A designed minibinder against the L-rhamnose operon regulator RhaS

The surface of RhaS covered by the binder was largely helical, a stretch of nonpolar side chains interspersed with charged residues and flanked by short loops. The binder, 63 residues long, lay across it with two helices and their connecting loop.

Target sequence: MDIGEDERFQPAVASSGINSAALSEEILCAAERLLDVMERPLDARILGKQIIREMLYYVLTGPCGGALLALVSRQTHFSLISRVLKRIESQYTENLSVDRLAAEANMSVSAFHHNFKSVTSTSPLQYLKSYRLHKARMLMIHDGMKASAAAMRVGYESASQFSREFKRYFGMTPGEDAARIRTIQGM

Starting binder: SPTEDFIEATRNLLLMFEKGDREGENVVFDEDGTGYSPEQEALIADFRTAFANLQAEIARLRQ

Predicted starting complex, target first:
């Protein structure tokens, strides 16, 4: 039992993650009580929040409290931004404004920009543009759609704007890309 | 990770209860007040799954 010389006995300081073995028995017991209480909605109404506060208290006062608090904050932002990404994926053809997306995420516009960049490494507007450009390219490749039709299908108001942005992201115009694809297919 | 998923699921349940408190209820129930809404049931199921995965991870680490 003498591995104290091993630096691994100080993992909580050097580790970027949270070790599952660091969670106390008190947290695990509280989780079992919470699940039992949740089987009865009236009991959950009265007791559920108290049990959750107990669990969070033990997490925050435990050996990894600071790291756990930072992780919870990151996971919360990730979850909210992931919901916004799914909305963009389902409704990218519509006129989606940053203000509306921020409101649906229950954030100020400033907080939304910050959290969105933290999660995705890009701005909400640039994300939408790149998503539209990739979708248009797939319509051209898989459905044989003409560039101007694909542009309108994915929500661009102007074929010329689409062509400029397509070239910026892919390095060639839509027409050049379509010609390249036909050549590769070896007609 | 199992631990990260468990903490996130726990926070989502807390947010569920806090929403109910603002609306004059501690927990938002279905229209009969005897069960959970589908959204609430999904959050509870997520917590149950996250807890089960955490317990499995702890058990595996003890081997």
């Amino acid at each position: 039992m003498d591995i104290g010389e091993d630096e691994r006995f100080q993992p909580a300081v050097a580790s970027s993650g949270i070790n599952s073995a660091a969670l106390s028995e008190e947290i695990l017991c509280a989780a079992e009580r919470l699940l039992d209480v949740m089987e009865r909605p009236l009991d959950a109404r009265i007791l559920g929040k108290q049990i959750i506060r107990e669990m969070l208290y033990y997490v925050l006062t435990g050996p990894c409290g600071g790291a756990l608090l930072a992780l919870v904050s990151r996971q919360t932002h990730f979850s909210l931004i992931s919901r916004v990404l799914k909305r963009i994926e389902s409704q990218y053809t519509e006129n989606l404004s940053v203000d509306r997306l921020a409101a649906e995420a229950n954030m100020s516009v400033s907080a939304f920009h910050h959290n969105f960049k933290s999660v995705t490494s890009t701005s909400p507007l640039q994300y939408l543009k790149s998503y539209r450009l990739h979708k248009a390219r797939m319509l051209m490749i898989h459905d044989g759609m003409k560039a101007s039709a694909a542009a309108m299908r994915v929500g661009y108001e102007s074929a010329s704007q689409f062509s400029r942005e397509f070239k910026r992201y892919f390095g060639m115009t839509p027409g050049e890309d379509a010609a390249r694809i036909r050549t590769i297919q070896g007609m | 990770s199992p631990t990260e998923d468990f903490i996130e699921a726990t926070r989502n349940l807390l947010l569920m209860f806090e929403k109910g408190d603002r609306e004059g209820e501690n927990v938002v129930f279905d229209e009969d007040g005897t069960g959970y809404s589908p959204e609430q049931e999904a959050l509870i199921a997520d917590f149950r799954t996250a807890f089960a995965n955490l317990q499995a991870e702890i058990a595996r680490l003890r081997q």

All structures and binding outcomes described here were predicted by computation, and none came from an experiment. Each trial mutated the best binder so far, the incumbent, and was compared with it.

The first trial put tyrosine in place of Glu57, in the binder's second helix, and predicted binding was unchanged. The glutamate had only grazed the target's Ser20. The ring rested against that serine, but the closer contact brought no evident benefit.

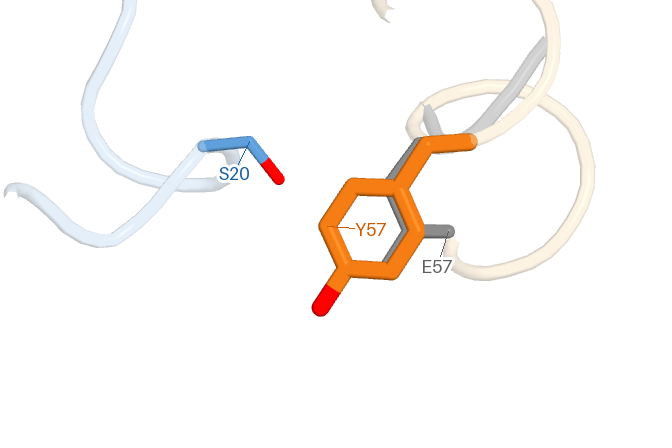
Tyrosine in place of Glu57 beside the target's Ser20, with the old side chain gray, the new one orange and target residues blue. The close-ups each come from a single predicted structure, whose polar contacts are dashed; some don't hold up in repeat predictions, and the text doesn't count them.

Tryptophan in place of Glu8, in the first helix, together with isoleucine in place of Arg48, in the second, was predicted to impair binding. Trp8 reached the target's Gln75, where the glutamate had held no lasting contact, and Ile48 kept the arginine's contact with the target's Leu35. These contacts did not explain the loss.

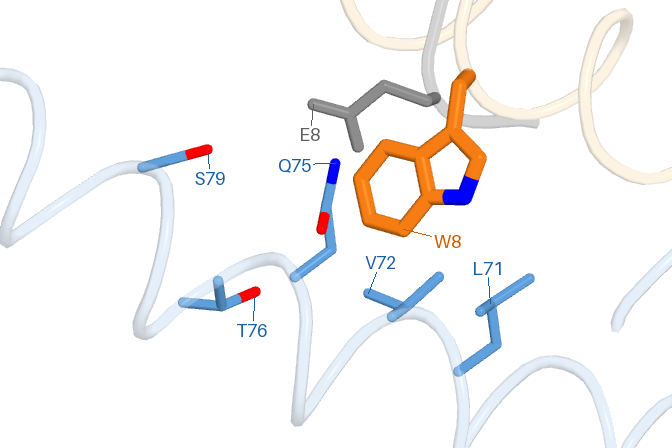
Tryptophan in place of Glu8, near the target's Leu71, Val72 and Gln75.

With asparagine in place of Asp21 and lysine in place of Phe47, the predicted effect was strongly negative, and the binder could not be placed reliably. Asp21, in the first helix, had formed a salt bridge with the target's Lys49; Phe47, in the second, had covered the target's Ala31, Leu34, Leu35 and Met55. Losing the ion pair, forcing a charge into a nonpolar patch, or both could have been responsible.

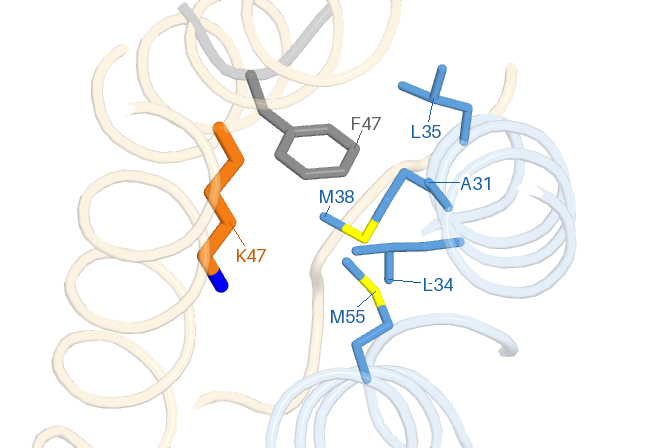
Lysine in place of Phe47, overlaid on the earlier pose beside the target's Ala31, Leu34, Leu35 and Met55.

Tyrosines in place of Leu13 and Phe51, one in each helix, gave what was expected to be a weaker binder. Tyr13 pressed against the target's Leu34, Met38 and Ile52, whereas the leucine had only brushed Leu34 and Ile52. Tyr51 stayed in the phenylalanine's site and added hydrogen bonds to the target's Glu32 and Leu28 backbone. Meanwhile the binder's Phe17 lost the target's Met38, so crowding may have outweighed the new bonds.

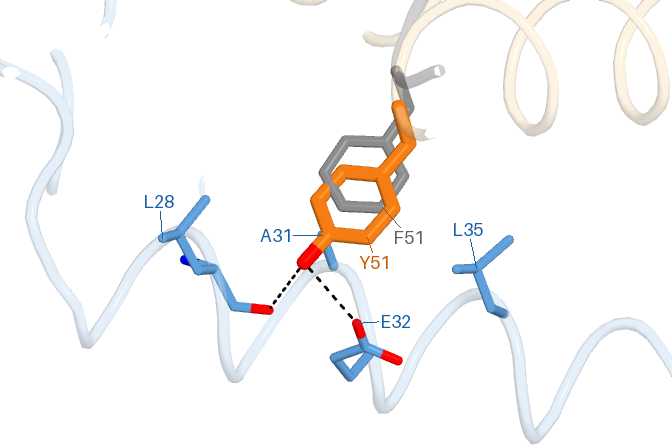
Tyrosine in place of Phe51, among the target's Leu28, Ala31, Glu32 and Leu35.

Glutamine in place of Phe47, alone, was predicted to impair binding. It retained the target's Leu35 but gave up Ala31, Leu34 and Met55. Like the earlier lysine variant, this suggested that the patch needed a broad hydrophobic side chain.

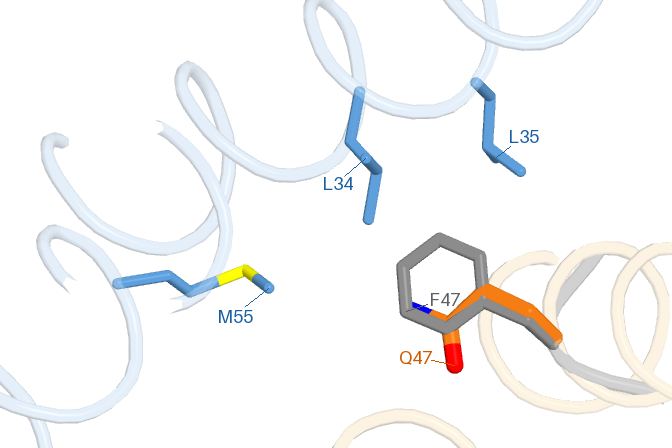
Glutamine in place of Phe47, near the target's Leu34, Leu35 and Met55.

For tyrosine in place of Phe17, in the first helix, with aspartate in place of Glu57, the predicted effect was positive. Tyr17 preserved the ring's contacts with the target's Met38, Ala44, Gly48, Lys49 and Ile52, and added a hydrogen bond to the Ala44 backbone. The shorter Asp57 hydrogen-bonded to the target's Ser20, which glutamate had merely skimmed. Either bond might have contributed, and both mutations passed into the new incumbent.

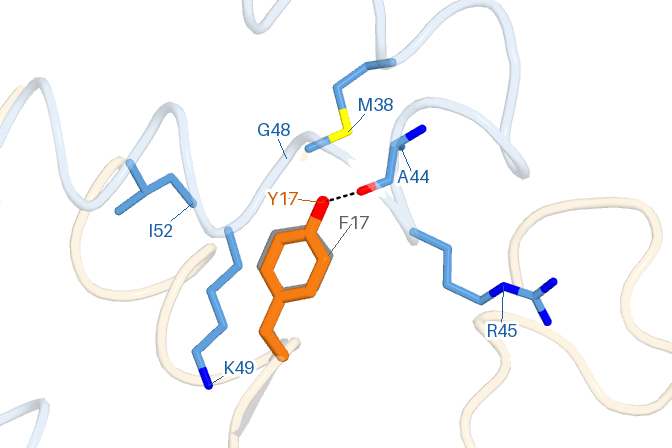
Tyrosine in place of Phe17, beside the target's Met38, Ala44, Gly48, Lys49 and Ile52.

Arginine in place of Leu61, near the end of the second helix, made no difference to predicted binding. It settled against the target's Asn19, on a loop the leucine had scarcely reached, while the binder's Thr3 lost a hydrogen bond to the target's Ser20.

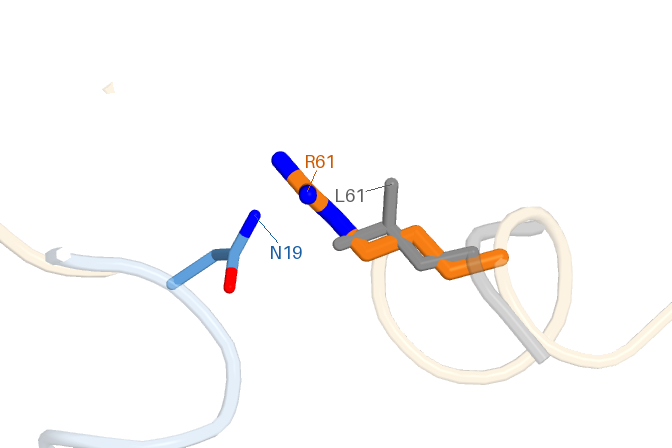
Arginine in place of Leu61, next to the target's Asn19.

Valine in place of Thr3, at the start of the first helix, and glutamine in place of Ile58, in the second, had a neutral predicted effect. Valine stayed against the target's loop but lacked threonine's hydrogen bonds to Ile18 and Ser20. Gln58 lost isoleucine's contact with the target's Leu28 and gained hydrogen bonds to Ser20, which may have compensated.

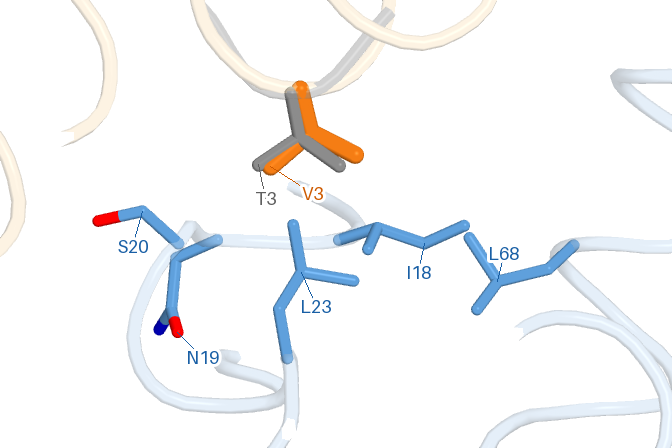
Valine in place of Thr3, by the target's Ile18, Asn19, Ser20 and Leu23.

Tyrosine in place of Arg11, in the first helix, was predicted to improve binding. The arginine had found no stable partner, whereas the ring lay against the target's Leu71, Val72 and Gln75, probably burying nonpolar surface that a flexible, charged chain suited poorly. The binder's Glu8 and Leu14 also gained contacts with the target's Leu71 and Leu56, respectively. This variant became the incumbent.

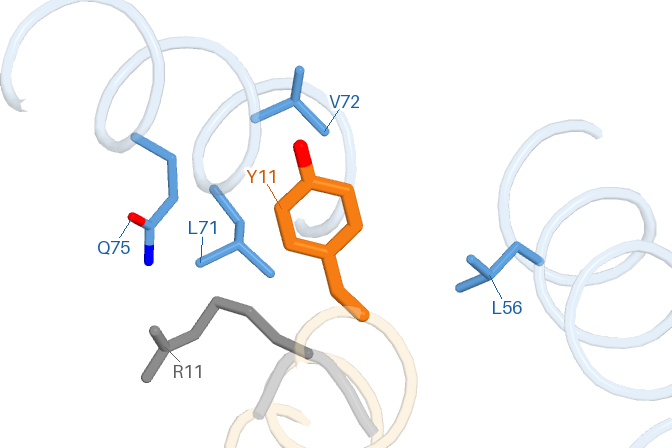
Tyrosine in place of Arg11, with the target's Leu56, Leu71, Val72 and Gln75.

Asparagine in place of Asp46, in the second helix, left the prediction where it was. Neither residue engaged the target steadily, which probably explained why removing the charge mattered little.

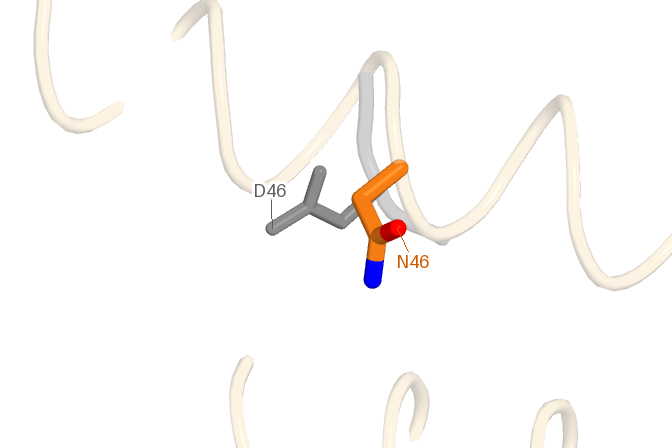
Asparagine in place of Asp46, with no target residue near enough to be drawn.

Leucine in place of Tyr36, in the connecting loop, with methionine in place of Phe51, was expected to make a weaker binder. Leu36 lost the tyrosine's hydrogen bond to the target's Met38 backbone and its contacts with Met38, Pro41 and Ala44. Met51 kept the target's Leu28 and Ala31 but not Glu32 or Leu35. Both sites were less well covered, though their shares of the loss could not be separated.

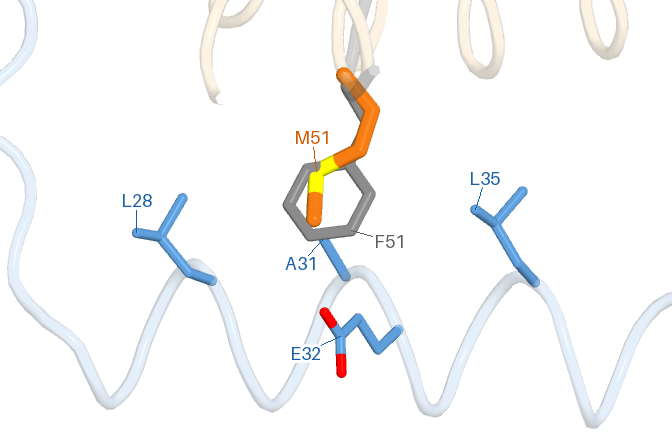
Methionine in place of Phe51, near the target's Leu28, Ala31, Glu32 and Leu35.

With tyrosine in place of Leu14, in the first helix, predicted binding held level. The ring kept the target's Ile52 and Leu56 and exchanged Lys49 for Arg53, so the site seemed to accept extra bulk without rewarding it.

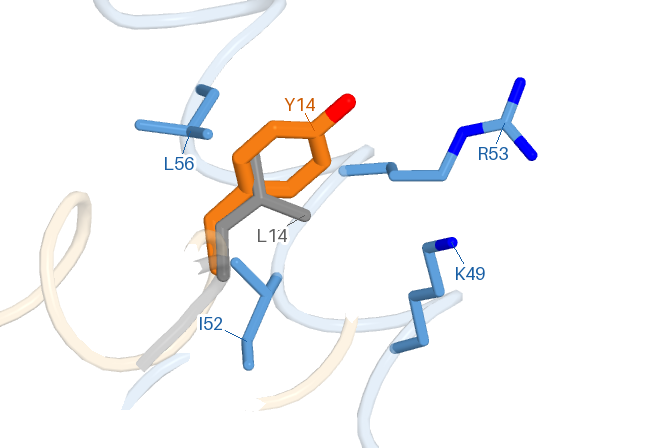
Tyrosine in place of Leu14, among the target's Lys49, Ile52, Arg53 and Leu56.

Methionine in place of Gln40, early in the second helix, had no clear predicted effect. The glutamine had made no sustained contact, and the methionine only just reached the target's Met38, probably burying too little surface to matter.

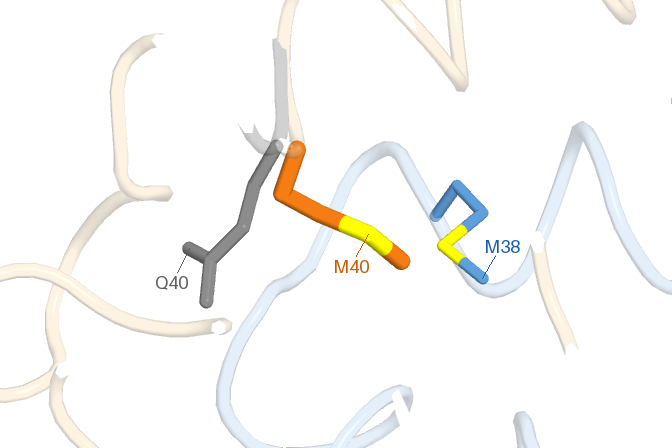
Methionine in place of Gln40, near the target's Met38.

Glutamate in place of Leu13 was predicted to impair binding severely, leaving no dependable model of the complex. The leucine had rested against the target's Ile52. A carboxylate in that nonpolar setting would probably have shed water without finding a partner, a heavy cost even where the original contact was modest.

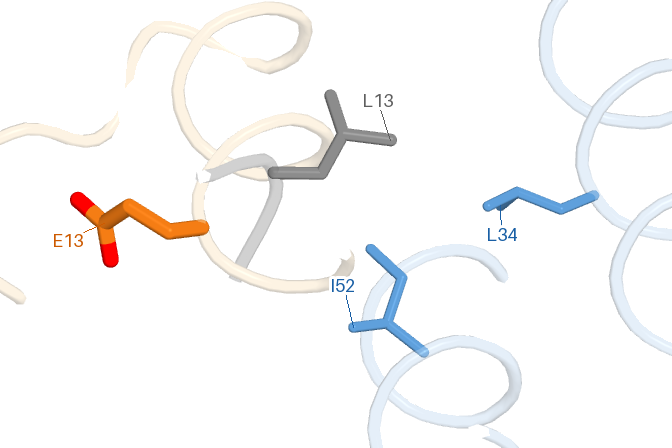
Glutamate in place of Leu13, overlaid on the earlier pose beside the target's Leu34 and Ile52.

Glycine in place of Ile7 and glutamate in place of Tyr11, both in the first helix, had a negative predicted effect. The isoleucine had met the target's Val59 and Leu68; glycine, which also tends to destabilize helices, only brushed Leu68. Glu11 touched the target's Phe78 but left Leu71, Val72 and Gln75. Either loss of nonpolar contact could have mattered.

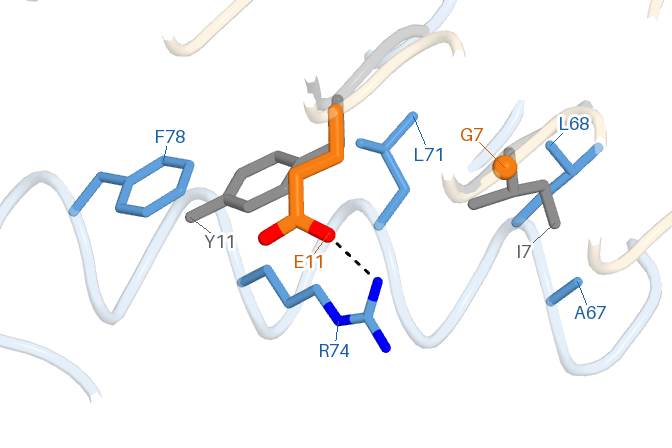
Glutamate in place of Tyr11 and glycine in place of Ile7, near the target's Leu68, Leu71 and Phe78.

Leucine in place of Met16, in the first helix, was predicted neither to help nor to hinder binding. The swap was conservative, and neither side chain had a regular partner on the target.

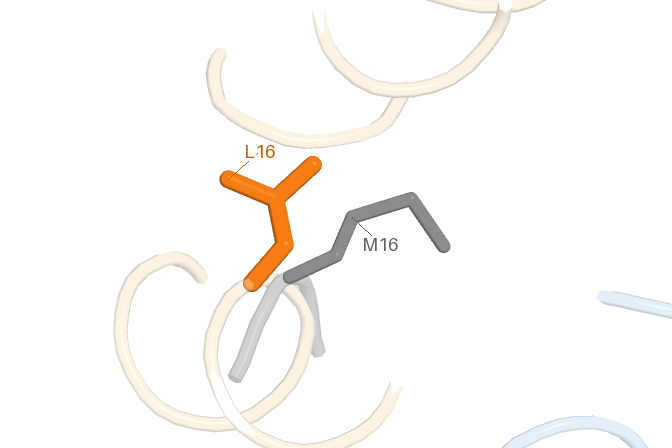
Leucine in place of Met16, with no target residue within drawing range.

Tyrosine in place of Phe6, also in the first helix, yielded a binder expected to be weaker. The ring remained against the target's Leu23, Ile27 and Ala31 but lost Met55. Its hydroxyl gained no hydrogen bond and was probably ill suited to this hydrophobic pocket.

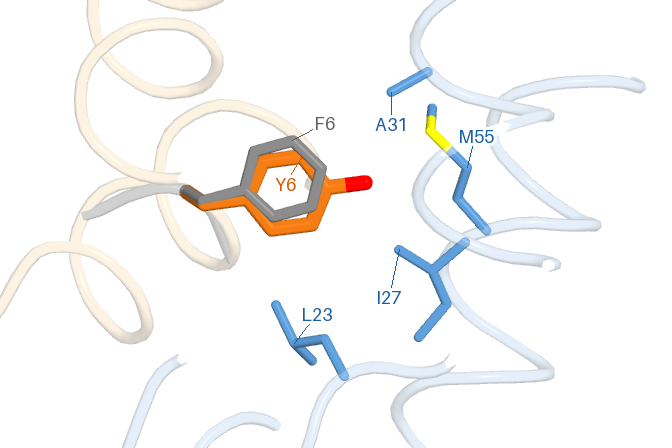
Tyrosine in place of Phe6, among the target's Leu23, Ile27, Ala31 and Met55.

The best design overall carried Tyr11, Tyr17 and Asp57. It had a confidently modelled interface and was predicted to bind far better than the starting binder.

Final binder: SPTEDFIEATYNLLLMYEKGDREGENVVFDEDGTGYSPEQEALIADFRTAFANLQADIARLRQ

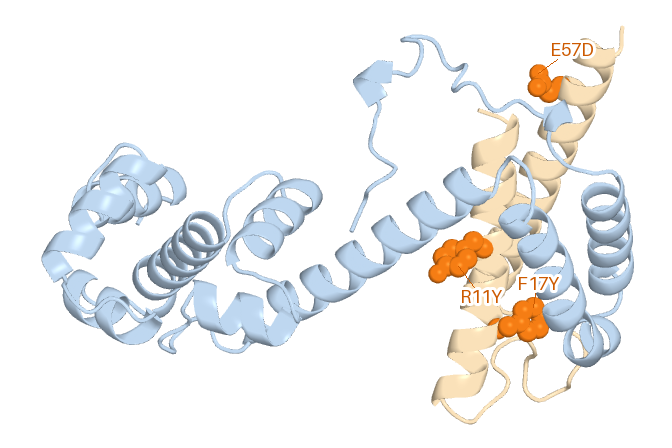
The final complex, with the target pale blue, the binder pale orange and the side chains that differ from the start as orange spheres.

Taken together, the predictions favored a hydrophobic core, with phenylalanine at binder positions 6 and 47 around the target's Ala31 and Met55, and leucine at 13 against the target's Ile52. They also favored tyrosine at 11, over the target's Leu71 and Val72. Evidence from paired mutations, and so less certain, supported tyrosine at 17 and aspartate at 57 for hydrogen bonds to the target's Ala44 backbone and Ser20. On the same basis it supported keeping the binder's Ile7 and Phe51 for nonpolar contact, Tyr36 for its backbone hydrogen bond and Asp21 for its salt bridge. Binder positions 14, 16, 40, 46 and 61 tolerated the substitutions tried. The changes to avoid, as modelled, were a negative charge at 13, a polar or charged side chain at 47 and an unpartnered hydroxyl at 6.